Researcher: The target is a monooxygenase from Actinomycetes, or one domain of it: MYVRIVTFALADLSPEDYTAHAEQIAGAFTAWPGLLSKVWLADPATNTYGGVYVFESRDAAQASRETAVFAGLLDSPHFTELSIREFDVLDGPTAVTGGALTGR

The starting minibinder is: SDERFEEMVEFMRRVIEIRVDELEDEDGRVSDEEFDRIEEMLEETIKLFMPEEDRERMEAVLREIVEEYRRRYQ

Predicted starting complex, target first:
Amino acid sequence: MYVRIVTFALADLSPEDYTAHAEQIAGAFTAWPGLLSKVWLADPATNTYGGVYVFESRDAAQASRETAVFAGLLDSPHFTELSIREFDVLDGPTAVTGGALTGR
Amino acid sequence: SDERFEEMVEFMRRVIEIRVDELEDEDGRVSDEEFDRIEEMLEETIKLFMPEEDRERMEAVLREIVEEYRRRYQ
């Protein structure tokens, strides 16, 4: 398993409009090859939003970088202060705690 | 790029398919008003995720795709 953590601030886009749009497109991610789960993040107090993505493999995460949504994340004026970090999973301790990995 | 453009087209089709499946009534129909809302939402997706230079062309493709689904679900 492989994890991506994305955060950004909204510019020229209200939190309400972002959230409403996110709700309408979220279903498309359920068919994303190799994406096991996505937790959608919000912190209105600091104008910070984003997602925690769990991929089945590093290769699946790499393939997701070829999407228009990912490209838009990188170059849209509506997403500022972008942070993207990716991690391998420590399988042993993760199994003990029963996993943020289910997403449900 | 052309790859990015084509991927957004595929993303929009998938969103439409999922929304239509959620919205269709007992007769398998989706209203014109619901398609208008889907199109408006996807125009916002284009604005958020595509370069401004691609917007007009991408919106034209979106219109064609929405018309295709509108005809199927009348």

Modeller: All structures and binding outcomes here are computed rather than measured.

Researcher: Does Glu44Ile in the binder retain, exceed or fall short of the starting design's binding?

Modeller: It is predicted to exceed it. On the binder's second helix, Glu44 rests against target His21, whereas isoleucine leans on target Asp17. Removing a negative charge near that aspartate may help. This mutant becomes the baseline.

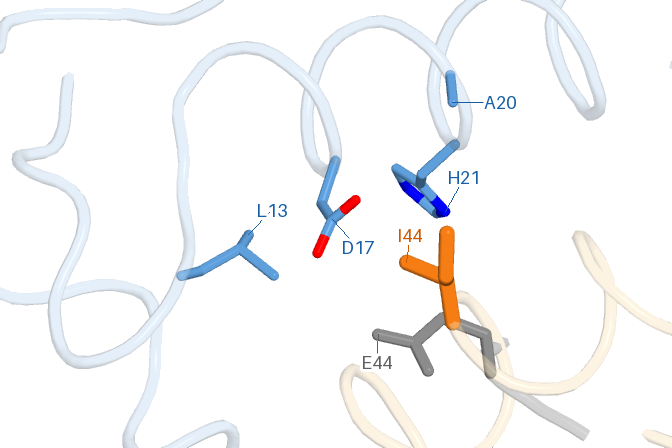
Glu44Ile, with the old side chain gray, the new one orange, and target residues, including Asp17 and His21, blue. These views use one predicted model apiece and draw its polar contacts as dashes; the text goes by what most predictions agree on, which may be fewer bonds.

Researcher: Is the combination of Phe11Leu, Thr45Ile and Phe49Thr affinity-enhancing, affinity-reducing or neutral?

Modeller: Strongly affinity-reducing, in the prediction. In the baseline, first-helix Phe11 lies against target Ile25, Ala28, Trp32 and Val69. On the second helix, Thr45 hydrogen-bonds to target His21, and Phe49 touches His21, Gly72 and Phe79. The mutant cannot be placed reliably on the target. Losing both rings and a hydroxyl may be too much, but the effects are inseparable.

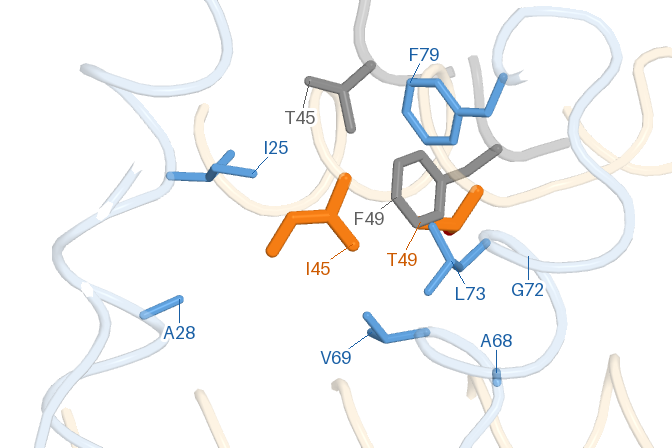
Phe49Thr and Thr45Ile, with target Ile25, Val69, Gly72 and Phe79.

Researcher: Any binding benefit from Arg4Ile, Ile18Pro and Lys47Tyr together?

Modeller: None; they are a large predicted liability. Ile4 adds contact with target Ala68, and Tyr47 hydrogen-bonds to the backbone of target Asp12. However, Pro18 loses isoleucine's hold on target Gly27 and Ala28. Proline may disrupt the binder's first helix, though this mutant doesn't isolate it.

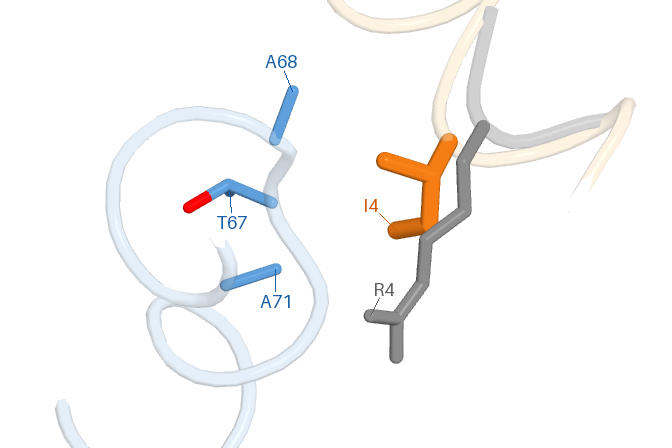
Arg4Ile, with target Thr67, Ala68 and Ala71.

Researcher: Are Arg14Tyr, Met41Glu and Ile44Leu likely to make the binder stickier?

Modeller: No, it is predicted to be less sticky. Arg14 only grazes target Ala31, while tyrosine covers both Ala28 and Ala31. Leu44 keeps target Asp17. Glu41 still touches target Gln24 but loses methionine's backbone hydrogen bond to it and the contact with Ala20. Charge may suit that spot poorly, but any of the three could contribute.

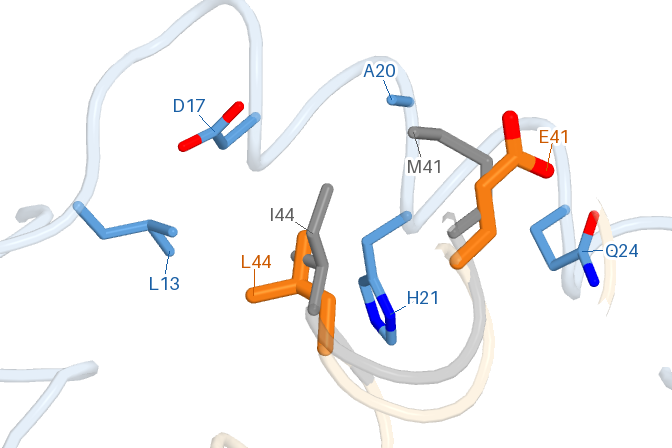
Ile44Leu and Met41Glu, with target Asp17, Ala20 and Gln24.

Researcher: Do Glu7Asp, Lys47Arg and Phe49Tyr weaken or strengthen the association?

Modeller: They strengthen the modelled association, and all three enter the baseline. Asp7 keeps glutamate's contacts with target Thr67 and Ala68, and Arg47, like lysine, touches target His78. Tyr49 preserves the ring's contacts, reaches target Val69 and adds a hydrogen bond to His21. That is a plausible source of the gain, though it isn't tested alone.

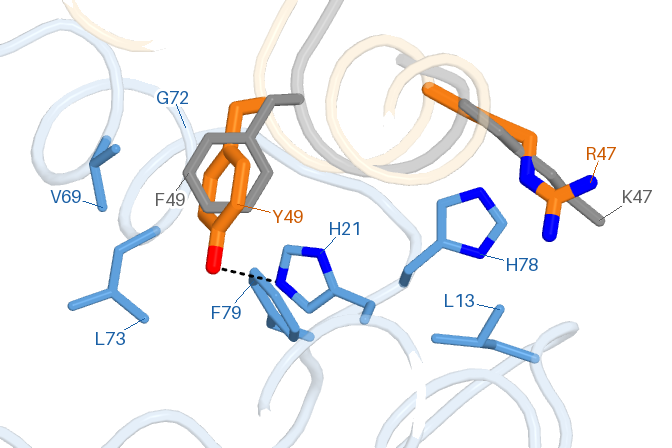
Phe49Tyr and Lys47Arg, with target His21, Val69, His78 and Phe79.

Researcher: What verdict would you give Met41Gln?

Modeller: Neutral; predicted binding is about flat. Glutamine keeps methionine's contact with target Gln24 and gives up Ala20, suggesting that the latter matters little. The baseline keeps methionine.

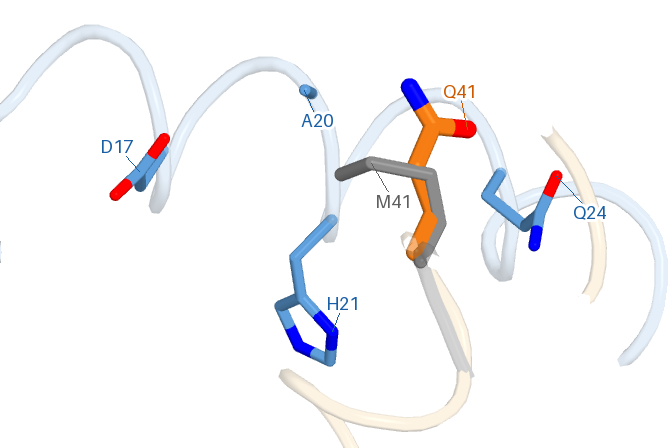
Met41Gln, with target Ala20 and Gln24.

Researcher: Does Met8Leu retain, exceed or fall short of the baseline's binding?

Modeller: It is predicted to roughly retain it. From the first helix, either side chain rests on target Ala68, whose methyl group seems content with both nonpolar partners. Met8 stays.

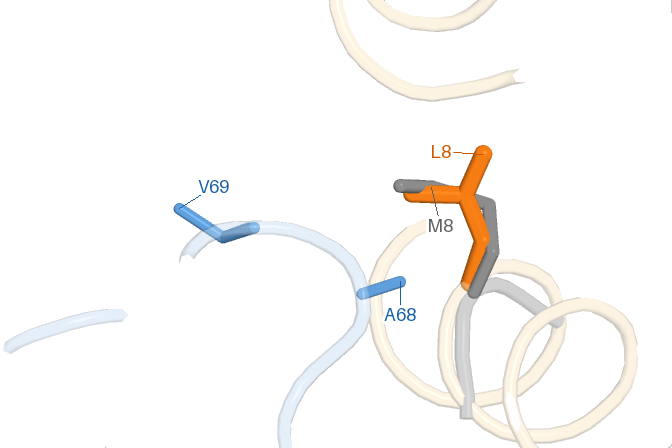
Met8Leu, with target Ala68 and Val69.

Researcher: How would you classify the effect of Phe11Tyr on affinity?

Modeller: Sharply affinity-reducing, as modelled. Phenylalanine sits among target Ile25, Ala28, Phe29 and Val69, while tyrosine keeps only Ala28 and Val69. This nonpolar pocket probably has neither room nor a partner for the hydroxyl.

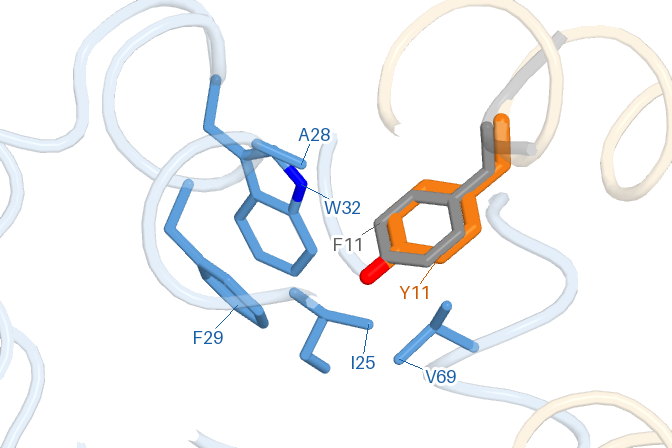
Phe11Tyr, with target Ile25, Ala28, Phe29 and Val69.

Researcher: Any binding benefit from Phe11Trp?

Modeller: None; it's a predicted liability. Tryptophan touches the same target residues as phenylalanine, so the contacts don't explain the loss. The bulkier ring may fit less comfortably.

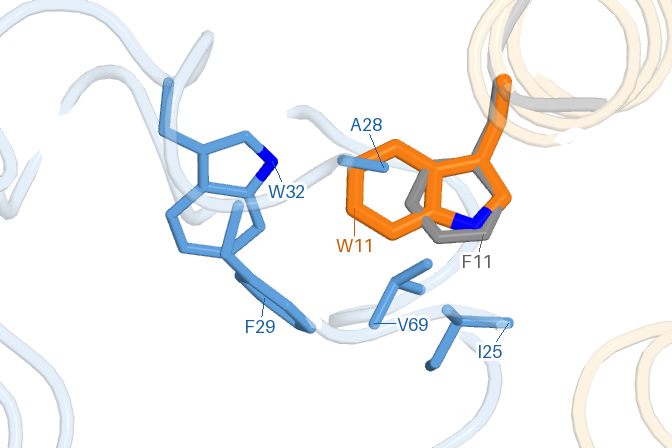
Phe11Trp, with target Ile25, Phe29, Trp32 and Val69.

Researcher: Is Phe11His likely to make the binder stickier?

Modeller: No, the prediction is less sticky. Of phenylalanine's target partners, histidine keeps only Val69. A smaller, polar ring presumably fills the greasy pocket poorly, so being aromatic seems insufficient.

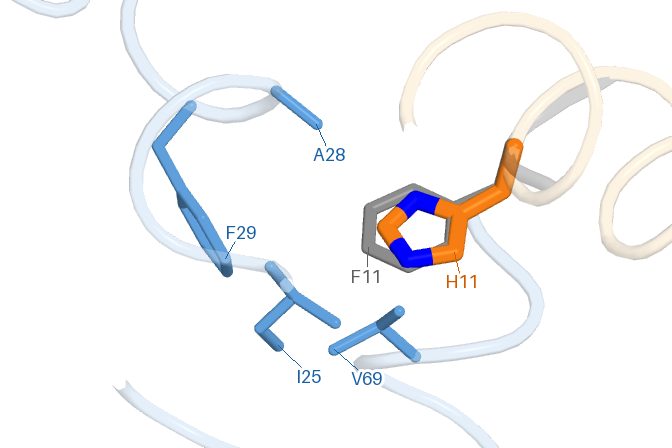
Phe11His, with target Ile25, Ala28, Phe29 and Val69.

Researcher: Does Leu48Glu weaken or strengthen the association?

Modeller: It is predicted to weaken it. Second-helix Leu48 nestles among target Leu13, His21, His78 and Phe79, with a backbone hydrogen bond to Ser76. Glutamate loses only His78 and gains a hydrogen bond to His21, but that probably doesn't repay the cost of stripping water from a charge beside nonpolar residues.

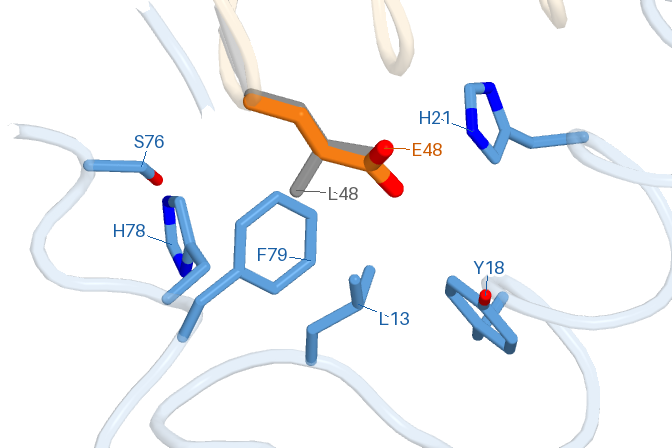
Leu48Glu, with target Leu13, His21, His78 and Phe79.

Researcher: What is your verdict on Arg4Lys, Val15Thr and Thr45Asn together?

Modeller: Unfavourable; predicted binding goes down. In this baseline, Arg4 forms a salt bridge with target Asp75, which lysine misses. Thr15 touches target Gln24 and Ile25 as valine does, and Asn45 lacks threonine's hydrogen bond to target His21. Either lost bond could matter.

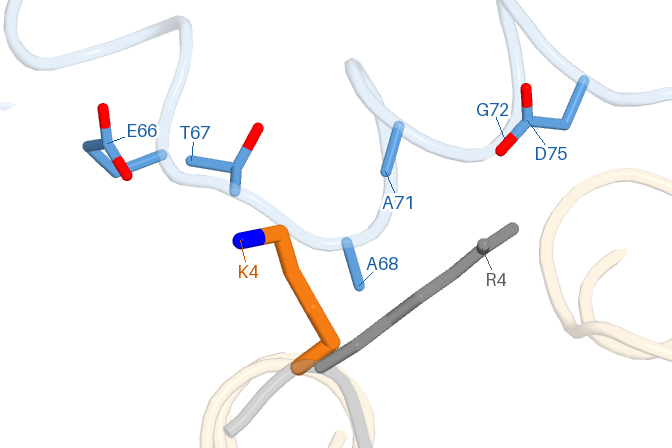
Arg4Lys, with target Glu66, Ala68, Ala71 and Asp75.

Researcher: Does the mutant with Arg4Thr, Phe11Ile and Ile18Tyr retain, exceed or fall short of the baseline's binding?

Modeller: It is predicted to fall far short. On the target, Thr4 loses Ala71 and the Asp75 salt bridge, Ile11 holds only Ile25, and Tyr18 keeps Gly27 but not Ala28. The underfilled pocket fits the other position 11 results, though the blame may be shared.

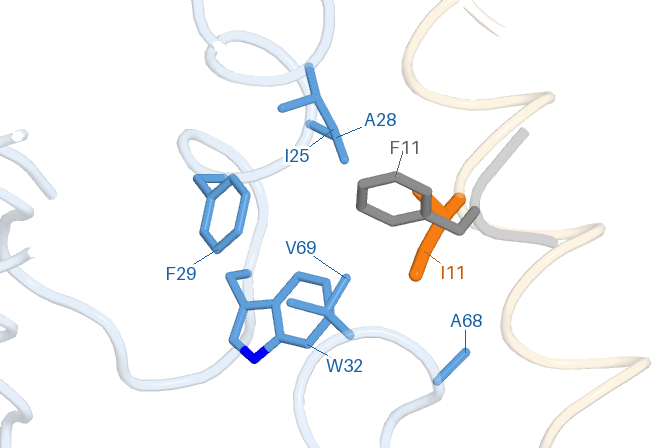
Phe11Ile, with target Ile25, Ala28, Phe29 and Val69.

Researcher: Is Ile38Lys affinity-enhancing, affinity-reducing or neutral?

Modeller: Affinity-reducing, by prediction. Second-helix Ile38 has a backbone hydrogen bond with target Gln24, while lysine only brushes that residue, and binder Arg19 loses touch with it too. Since lysine has the same backbone, the effect may be an indirect shift in packing.

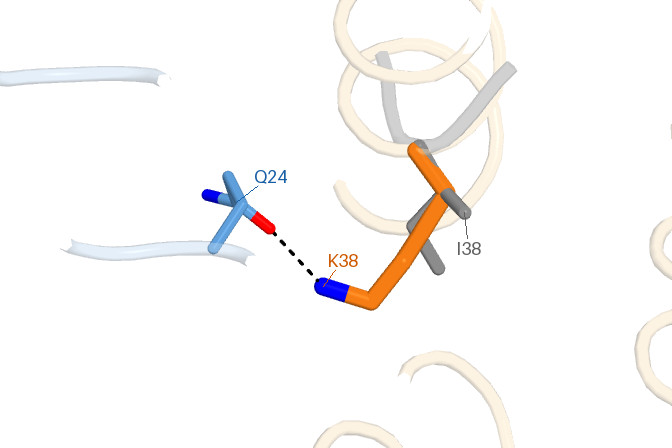
Ile38Lys, with target Gln24.

Researcher: Any binding benefit from Arg4Phe?

Modeller: None; it is expected to be a liability. The ring keeps target Ala68 and Ala71 and adds Glu66 and Thr67, but cannot form arginine's salt bridge with Asp75. The charge pair appears to be worth more than the extra packing.

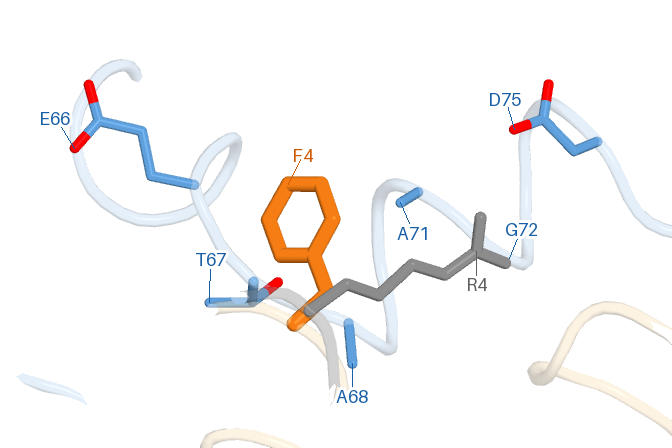
Arg4Phe, with target Glu66, Thr67, Ala71 and Asp75.

Researcher: Is Val15Ser likely to make the binder stickier?

Modeller: Yes, it is predicted to be stickier. First-helix Val15 simply rests against target Gln24 and Ile25, whereas serine hydrogen-bonds to Gln24's side chain and backbone. Binder Leu42 now reaches Gln24 and Thr45 reaches Ile25, although Ile38 loses its hydrogen bond. Serine's small size may allow a closer fit, since the earlier threonine makes neither bond. Ser15 joins the baseline.

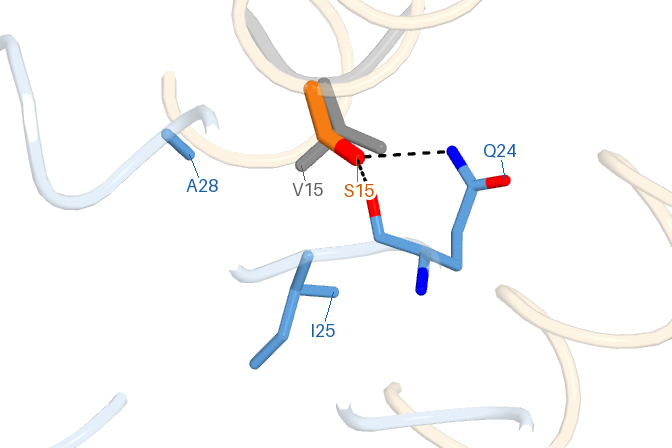
Val15Ser, with target Gln24, Ile25 and Ala28.

Researcher: Does Asp7Asn weaken or strengthen the association?

Modeller: Neither, according to the prediction. Both residues touch target Thr67 and Ala68 and hydrogen-bond to the Ala68 backbone, a job that apparently needs no charge. Asp7 stays.

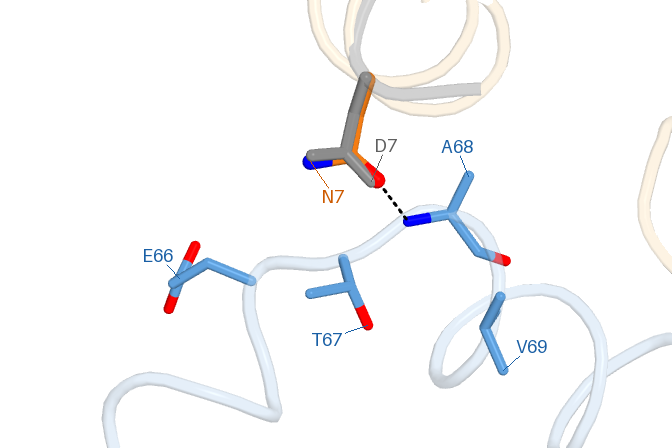
Asp7Asn, with target Thr67 and Ala68.

Researcher: What verdict would you give Ile18Ser, Arg19Ser and Met41Ile?

Modeller: Favourable; predicted binding goes up, and all three are kept. Ser18 preserves isoleucine's contact with target Gly27, and Ile41 preserves methionine's with Ala20 and Gln24. Ser19 hydrogen-bonds to Gln24, which arginine merely touches, and binder Tyr49 regains a hydrogen bond to target His21 that had lapsed. These bonds may explain the gain, but no single substitution can be credited.

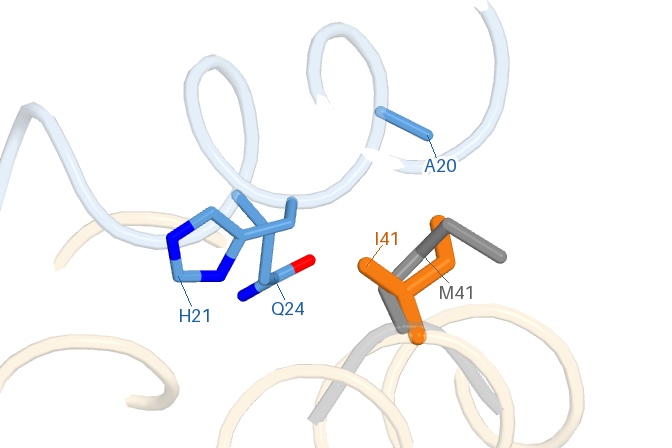
Met41Ile, with target Ala20, His21 and Gln24.

Researcher: Which design is best overall?

Modeller: That last mutant, which has a confidently modelled interface and is predicted to bind far better than the starting design. It carries Glu7Asp, Val15Ser, Ile18Ser, Arg19Ser, Met41Ile, Glu44Ile, Lys47Arg and Phe49Tyr.

Its sequence is: SDERFEDMVEFMRRSIESSVDELEDEDGRVSDEEFDRIEEILEITIRLYMPEEDRERMEAVLREIVEEYRRRYQ

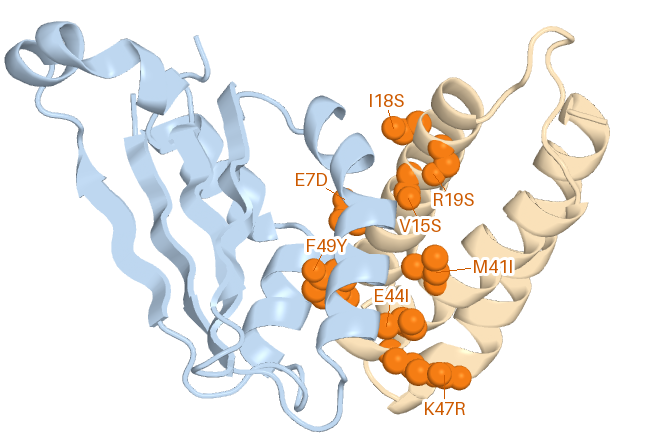
The final complex, with the target pale blue, the binder pale orange and the side chains that differ from the start as orange spheres.

Researcher: What does this target want from a binder?

Modeller: The predictions favour two helices with well-fitted nonpolar anchors. Binder position 11 needs phenylalanine in the pocket formed by target Ile25, Ala28, Phe29 and Val69, and position 48 prefers leucine beside target Leu13 and Phe79. Isoleucine suits positions 38 and 44.

Around these, they favour specific polar partners: binder Arg4 for target Asp75, and Ser15 for target Gln24. Ser19 at Gln24, and Thr45 and Tyr49 at target His21, also look useful, though the evidence comes from combined substitutions. Binder positions 7, 8 and 41 tolerate conservative changes.

The predictions argue against larger, smaller or more polar replacements for Phe11, glutamate at 48, lysine at 38, trading Arg4's salt bridge for packing and, less certainly, proline within the first helix.